# Fitting a minibinder to a UBC core domain

How does a small protein hold on to a surface where greasy and polar groups lie side by side? Covering hydrocarbon is favorable, but a polar group stripped of water needs a new partner. That is the problem posed by this UBC core domain-containing protein from Stentor coeruleus, whose site mixes aliphatic and aromatic side chains with hydroxyls and charges.

Target: MNNHIRRMMNEYNSYQKNRPDYIKVKPLNENLTEFYVILKVFAGTLFENGYFELKYDVGFDYPWRPPNVVFITPLYHPNISNDGIVHIDILKDQWSPALSLLPVLITLHSLLQYPYLSSPCNPEFQFHWQQNEDNCKRKAIEMCYLYAYSQPLEWDD

Starting minibinder, 67 residues: MKFDSEEYYVLAMYYMSKANPESMDELKKKGGKLYEEDPEKAIDILAENSNMTKEEAKEALEEIKNQ

The predicted pose of the binder on its target:
Amino acid sequence: MNNHIRRMMNEYNSYQKNRPDYIKVKPLNENLTEFYVILKVFAGTLFENGYFELKYDVGFDYPWRPPNVVFITPLYHPNISNDGIVHIDILKDQWSPALSLLPVLITLHSLLQYPYLSSPCNPEFQFHWQQNEDNCKRKAIEMCYLYAYSQPLEWDD
Amino acid sequence: MKFDSEEYYVLAMYYMSKANPESMDELKKKGGKLYEEDPEKAIDILAENSNMTKEEAKEALEEIKNQ
């Protein structure tokens, strides 16, 4: 069994044992290199009550390289660009092989649940925030209304 | 593991401190409060849900407290 497959098998098993009530993970292949993920966000944020889908993929050089994480659900967020790419250091130059599936997903959930709008890492968000903060908040809420409020069928699997 | 739980806030605080420390005010408030009020419980949560000893988890939580 290849090292990255054995590693992902252990990480997925750990998710299944801990199964957070705010994260759903579904493997997309038998090799456990591609995952569909749903994050459920609760009250207290601009993204509240939303379900956010993402794809989580690992390559043959995992865990020495980070996973590729791309949001599928369109959203307007200070750390996530319009193409769904996540701009946080642990998915880039601060990645560590000690990180794993569940830690990364908890981090992503907390970015939605406790967003920090005043210091965005997403340059497009930063530019628009400097122009009109209220417009950015309204856009985030509108995007959730359009794309995030329908519960995916896979949430209850 | 449930949202809005002690487990959530301790783990989210720790991992966000590595990912984006400038964006963690609310997480430090909630997770840090547990560490101040019941440090043994916070240490146990982090150690049990990470690849750390209890001594390593204590050091990590002290480092976050002092940021």

All the complexes here are computer models, and the binding outcomes are predictions drawn from them, not measurements. Each design is compared with the parent sequence, meaning the best so far. Mutations are always in the binder, and the residues they contact are the target's.

## 1. The N-terminus and both helices

What does Met1Gln/Lys2Asn/Tyr15Ile/Lys30Leu do? Binder Met1 makes backbone hydrogen bonds with target Asn18 and Asp21, and Lys2 rests against Asp21. Tyr15, in helix 1, covers Leu99 and Pro103, while Lys30, in helix 2, grazes Tyr114.

Result: Predicted affinity falls, and the model cannot place the binder reliably. No mutation can be singled out, and the parent sequence stays.

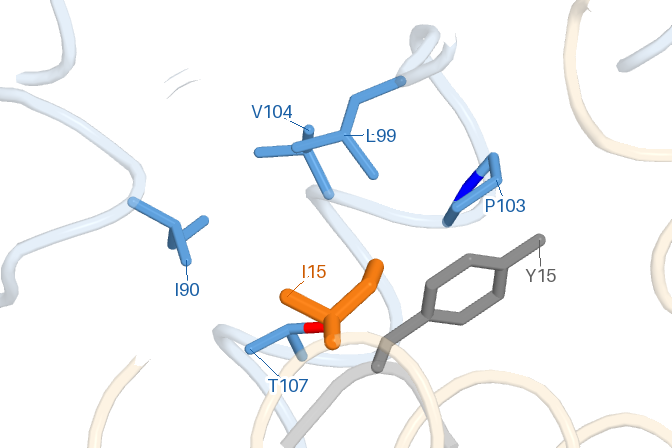
Tyr15Ile near target Leu99, Pro103 and Thr107, with the old side chain gray, the new one orange and target residues blue. Throughout, dashed lines are the polar contacts of just the one model drawn; a bond that most other predictions lack is treated as absent in the text.

## 2. Rings, a glycine and an acid

How does Leu11Phe/Tyr15Phe/Lys18Gly/Leu27Glu fare? In helix 1, Leu11 and Lys18 only brush target Ile106 and Ile90, and Tyr15 lies over Leu99 and Pro103. Leu27, in helix 2, leans on Tyr114.

Result: Predicted affinity falls steeply, with no dependable binding geometry. Glycine may loosen the helix, and glutamate puts charge at a nonpolar contact, but their effects are not separated here.

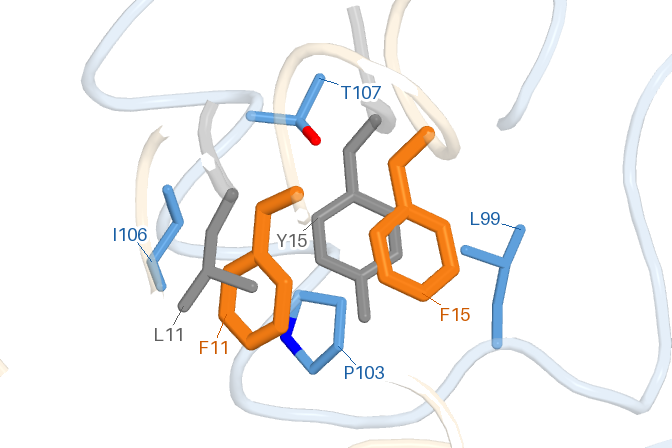
Tyr15Phe and Leu11Phe beside target Leu99, Pro103, Ile106 and Thr107.

## 3. Exchanging aromatic side chains

What follows from Phe3His/Tyr8Phe/Glu22Asp/Lys30Tyr? Phe3, in the N-terminal loop, nestles against target Tyr22, Phe42, His109 and Gln113. Tyr8, in helix 1, touches Tyr22 and hydrogen-bonds to His109. Glu22 skims Tyr116 and Ser119, and Lys30 skims Tyr114.

Result: There is a large fall in predicted affinity, and the binder's position is uncertain. Removing the Tyr8 hydroxyl is one plausible cause.

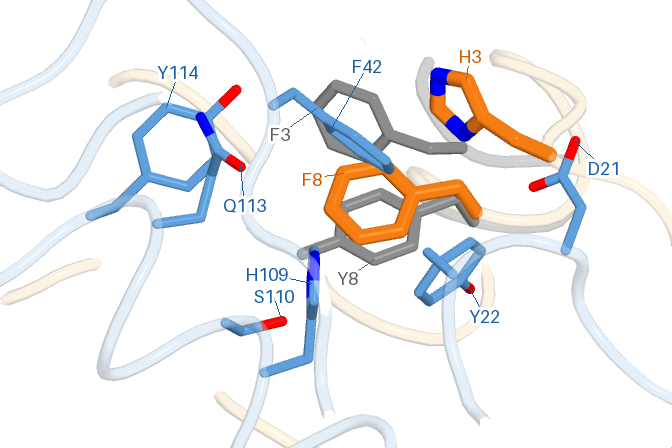
Tyr8Phe and Phe3His among target Tyr22, Phe42, His109 and Gln113.

## 4. A charge in helix 2

What does Leu27Glu do alone? The leucine sits against the ring of target Tyr114.

Result: Predicted affinity falls sharply, and no trustworthy complex emerges. A carboxylate is probably too costly to dehydrate against this ring. This mutation could by itself account for the outcome of design 2.

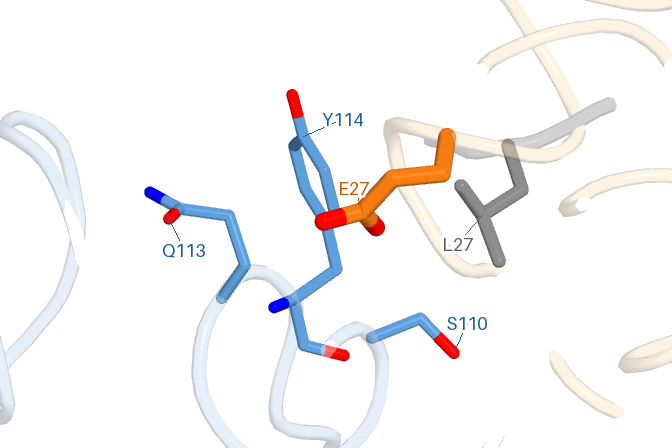
Leu27Glu near target Ser110, Gln113 and Tyr114, with the variant overlaid on the earlier design's pose.

## 5. Histidine and phenylalanine in helix 1

Where does Met1Gln/Tyr8His/Leu11Phe/Asp25Glu lead? Met1 lies on target Asn18 and Pro20, and Tyr8 engages Tyr22 and His109. Leu11 and loop residue Asp25 have only glancing contacts, with Ile106 and Tyr116 respectively.

Result: Again predicted affinity falls far, without a reliable placement. Histidine may be too short to stand in for tyrosine, though the other mutations could contribute.

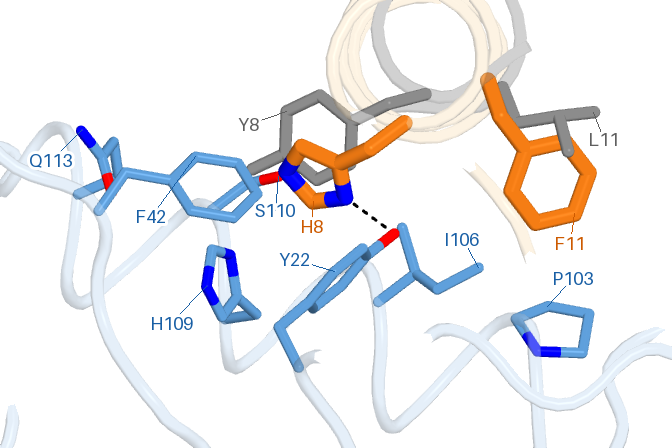
Tyr8His and Leu11Phe near target Tyr22, Ile106, His109 and Ser110.

## 6. A charge in the N-terminal loop

What about Phe3Glu alone? The ring contacts target Tyr22, Phe42, His109 and Gln113, and its backbone hydrogen-bonds to Asp21.

Result: Predicted affinity rises, making this the parent sequence. Glu3 keeps the backbone bond and still reaches Tyr22 and Phe42, but it sits near the like charge of Asp21, so its own contacts do not explain the gain. A resettling of the binder may: Met1 leaves Asn18 for Ile106, and Tyr8 adds contact with Phe42 and a hydrogen bond to the Ser110 backbone.

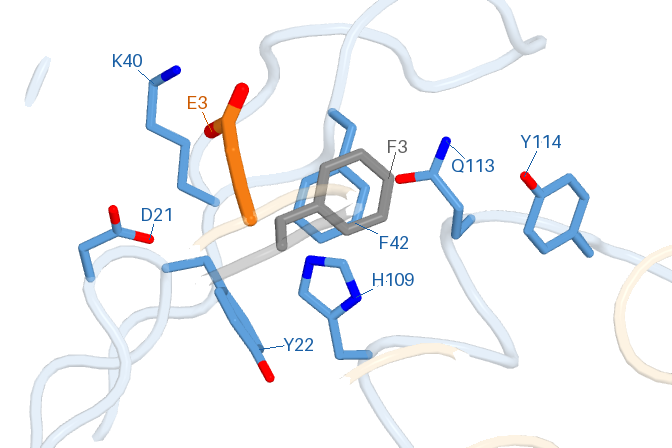
Phe3Glu beside target Asp21, Tyr22, Lys40 and Phe42.

## 7. Redistributing the rings

What comes of Glu3Phe/Tyr15Ala/Ser23Gly/Asn51Tyr? Glu3 touches target Asp21, Tyr22 and Phe42, and Tyr15 covers Leu99 and Pro103. Among the loop residues, Ser23 meets Tyr116, while Asn51 has no lasting partner.

Result: Predicted affinity rises, and all four mutations are carried forward. Tyr51 reaches Arg7, Ala98 and Ser100, forming a backbone hydrogen bond with Ala98. Phe3 regains His109 and Gln113 and adds Tyr114. Ala15 fits against Thr107, binder Tyr14 takes over Leu99, and Gly23 hardly reaches Tyr116. The broader footprint probably helps, but no single mutation can claim the credit.

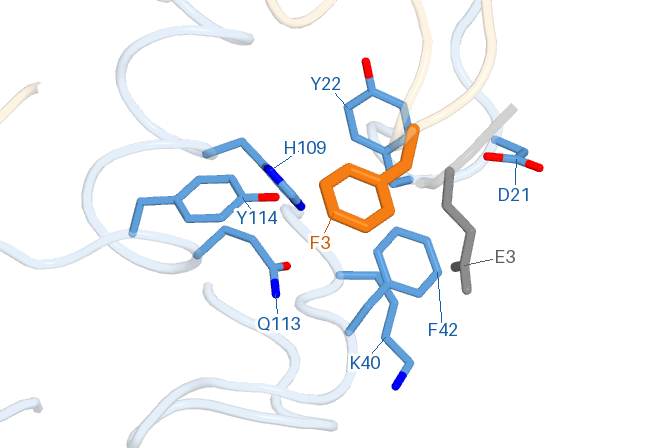
Glu3Phe near target Tyr22, Phe42, His109, Gln113 and Tyr114.

## 8. Moving polarity along helix 2

How does Glu22Asp/Leu27Gln/Lys30Leu/Met52Leu compare? Leu27 now contacts target Ser110 and Tyr114. The others make only faint contacts: Glu22 with Tyr116 and Ser119, Lys30 with Tyr114, and Met52, in a loop, with Ala98.

Result: Predicted affinity falls. Gln27 hydrogen-bonds to Ser110 but gives up Tyr114, and Leu30 has no stable contact. Leu52 settles on Ala98, and Asp22 remains peripheral. The new hydrogen bond may be poor compensation for uncovering the tyrosine.

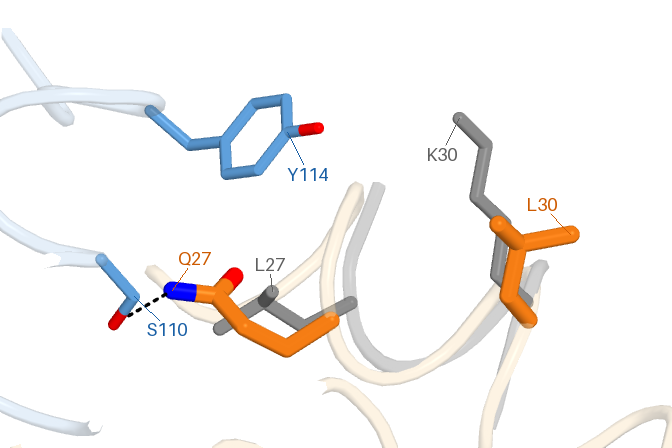
Leu27Gln and Lys30Leu with target Ser110 and Tyr114.

## 9. A branched side chain in the loop

What happens with Phe3Ile? The phenylalanine spans target Tyr22, Phe42, His109, Gln113 and Tyr114.

Result: The fall in predicted affinity is large. Ile3 holds no consistent contact, and Leu27 loses Ser110, although binder Asn49 gains a backbone hydrogen bond to Ser100. Since glutamate worked here in an earlier background, shape may matter more than greasiness: isoleucine branches next to the backbone, whereas phenylalanine and glutamate do not.

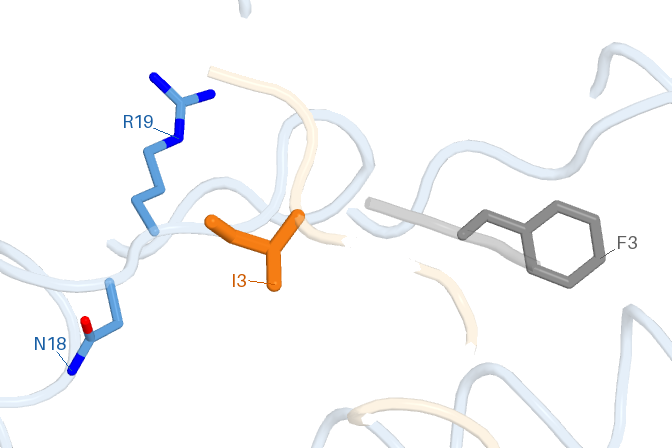
Phe3Ile with target Asn18 and Arg19, the old binder superimposed on the new pose.

## 10. Three loop positions

What is the effect of Met1Gln/Met24Ser/Tyr51Gly? Met1 contacts target Leu102 and Ile106, with a backbone bond to Asn18. Met24 has no regular partner, and Tyr51 lies against Arg7, Ala98 and Ser100.

Result: Predicted affinity falls heavily. Gly51 scarcely meets Ala98, Gln1 moves to Asp21 and Phe42, and Ser24 picks up Tyr114. Phe3 also loses Tyr22. Weakening both ends of the interface is a likely cause.

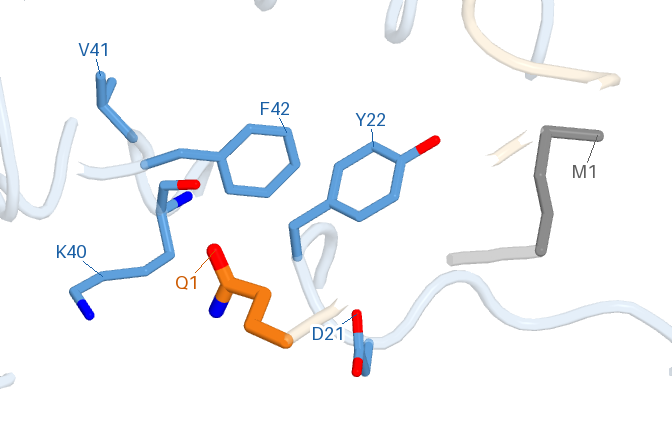
Met1Gln near target Asp21, Tyr22 and Phe42, with the old binder aligned to the new pose.

## 11. Serine, glycine and proline

What does Lys2Ser/Met13Gly/Leu27Pro bring? Lys2 grazes target Asp21 and Tyr22, Met13 in helix 1 has no persistent contact, and Leu27 rests on Ser110 and Tyr114.

Result: Predicted affinity rises, and this becomes the parent sequence. Pro27 keeps Tyr114, Ser2 and Gly13 add no contacts, and Met1 recovers its backbone bond with Asp21. Proline offers a nonpolar surface and is often tolerated near a helix's start, which may explain why it fits. The contacts do not reveal which mutation produces the gain.

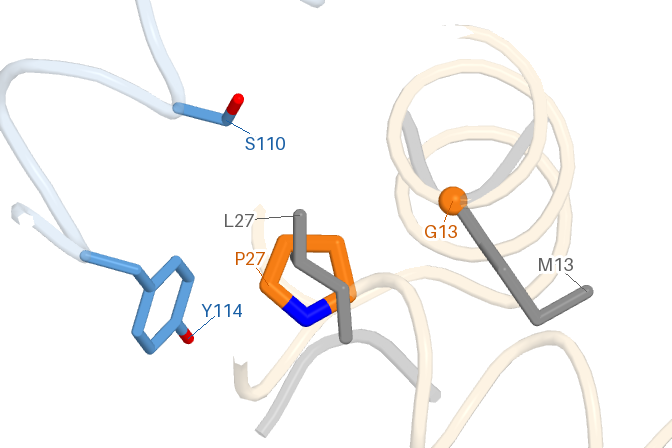
Leu27Pro and Met13Gly, shown with target Ser110 and Tyr114.

## 12. Both ends of the interface

How does Ser2Arg/Phe3Ile/Lys18Met/Tyr51Thr perform? Ser2 brushes target Asp21 and Tyr22, and Phe3 fills the patch around Phe42 and His109. Lys18 now lies on Ile90, and Tyr51 contacts Arg7, Ala98 and Ser100.

Result: Predicted affinity falls a long way. Ile3 retains Tyr22, Phe42 and Gln113 but misses His109 and Tyr114. Thr51 keeps only the backbone bond to Ala98, while Arg2 and Met18 make slight contact. Isoleucine at position 3 is the natural suspect after design 9, though losing the Tyr51 ring may add to the cost.

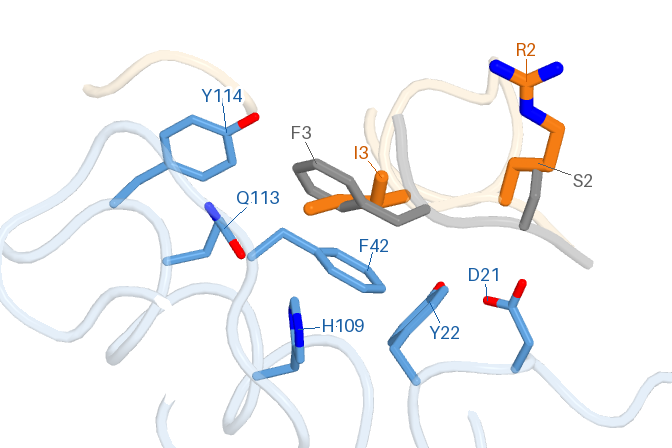
Phe3Ile and Ser2Arg near target Asp21, Tyr22, Phe42 and His109.

## 13. Size and charge along helix 1

What should we expect from Tyr9Gln/Ala12Leu/Lys18Asp/Asp25Asn? Tyr9 both rests on and hydrogen-bonds to target Tyr114. Ala12 lightly touches Ile106, Thr107 and Ser110, Lys18 contacts Ile90, and Asp25 skims Tyr116.

Result: Predicted affinity falls sharply, and the model finds no convincing arrangement. Leucine may crowd the target helix, or Tyr9 may be missed; this design cannot tell us.

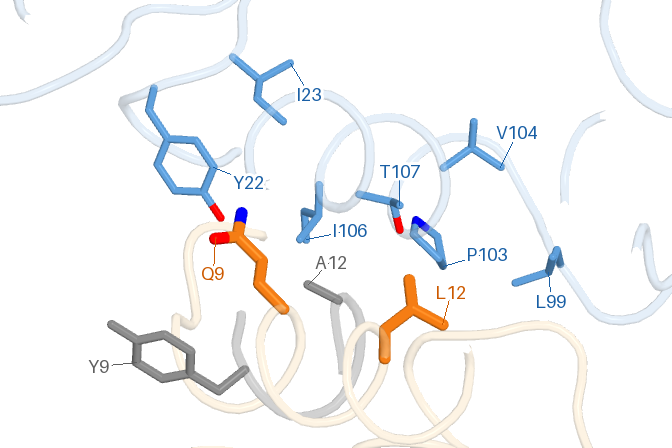
Ala12Leu and Tyr9Gln with target Tyr22, Ile106 and Thr107, the variant overlaid on the earlier design's pose.

## 14. Tryptophan in a loop

What does Ser50Trp do? The small serine only just reaches target Ala98.

Result: A large fall in predicted affinity follows. Trp50 does cover Ala98, Leu99 and Pro103, but binder Tyr14 loses Leu99, Met52 loses Ala98, and Phe3 loses Tyr114. The indole seems to displace existing contacts, and new hydrogen bonds to Tyr116 and Ser100 apparently do not make up for them.

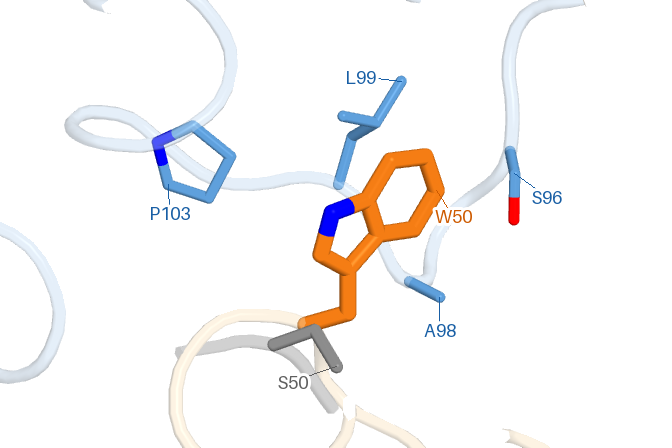
Ser50Trp beside target Ser96, Ala98, Leu99 and Pro103.

## 15. Arginines in helix 1

How does Tyr8Phe/Ala15Gly/Lys18Arg/Ala19Arg turn out? Tyr8 hydrogen-bonds to target His109 and the Ser110 backbone. Ala15 meets Thr107, Lys18 meets Ile90, and Ala19 grazes Ile88, Asp89 and Ile90.

Result: Predicted affinity falls steeply, even though Arg19 forms a salt bridge with Asp93 and Arg18 bonds to the Gln94 backbone. Phe8 keeps most of the ring contacts but neither hydrogen bond, and Gly15 loosens its hold on Thr107. Those losses probably outweigh the new polar contacts, which must compete with water.

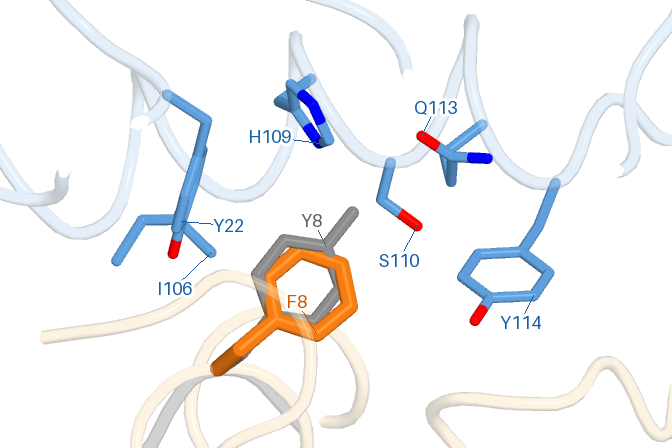
Tyr8Phe among target Tyr22, Ile106, His109, Ser110 and Tyr114.

## 16. A hydroxyl, an acid and a branch

What results from Ala12Ser/Lys18Glu/Met52Ile? Ala12 faces target Ile106, Thr107 and Ser110 with little contact, Lys18 lies on Ile90, and Met52 now rests on Ala98.

Result: Predicted affinity falls greatly. Ser12 gains no hydrogen bond, Glu18 and Ile52 pull back from their partners, and binder Leu11 loses Ile106. Glu18 might also be repelled by target Asp89 or Asp93, though the mutations are not tested separately.

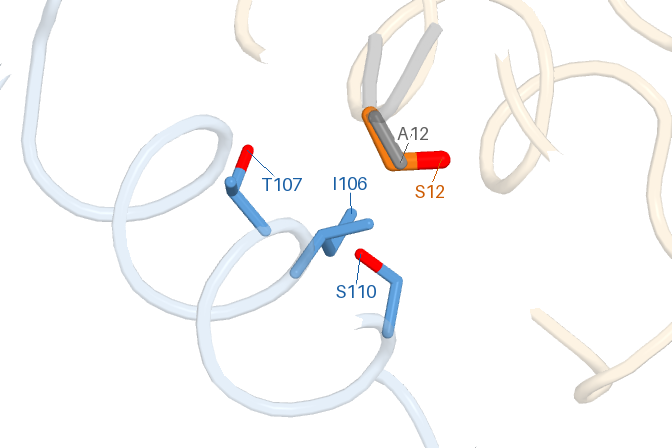
Ala12Ser facing target Ile106, Thr107 and Ser110.

## The best design

Design 11 is the overall best, with a confidently modeled interface and a predicted affinity far above the start. It carries Lys2Ser/Met13Gly/Tyr15Ala/Ser23Gly/Leu27Pro/Asn51Tyr, with position 3 back at phenylalanine.

Final sequence: MSFDSEEYYVLAGYAMSKANPEGMDEPKKKGGKLYEEDPEKAIDILAENSYMTKEEAKEALEEIKNQ

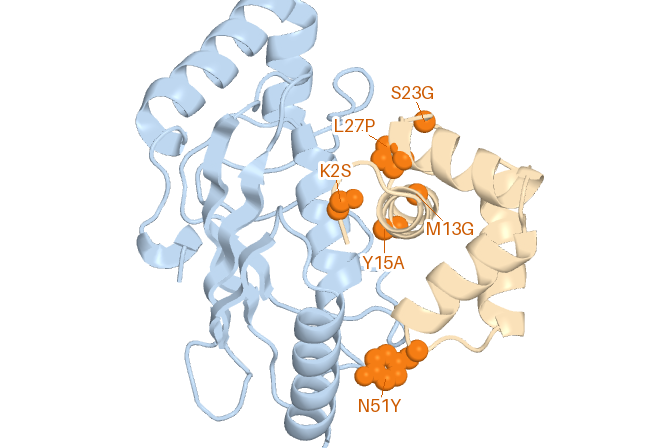
The final complex, with the target pale blue, the binder pale orange and side chains that differ from the start as orange spheres.

## What this target wants

The predictions favor binder Phe3 against target Tyr22, Phe42 and His109, although glutamate also serves in the starting background. Beside it they favor Tyr8, whose hydroxyl can bond to His109 and Ser110. Target Tyr114 is best covered by binder Tyr9 and a nonpolar residue at 27, proline or leucine. At the other end, Tyr51 reaches target Arg7, Ala98 and Ser100. Between these anchors, the best model keeps alanines at 12 and 15, Tyr14 on target Leu99 and Lys18 on target Ile90. Much of this rests on mutations made in groups.

The clearest things to avoid, each tested alone, are isoleucine at 3, glutamate at 27 and tryptophan at 50. Throughout, the predictions favor added contacts only when the existing anchors stay seated.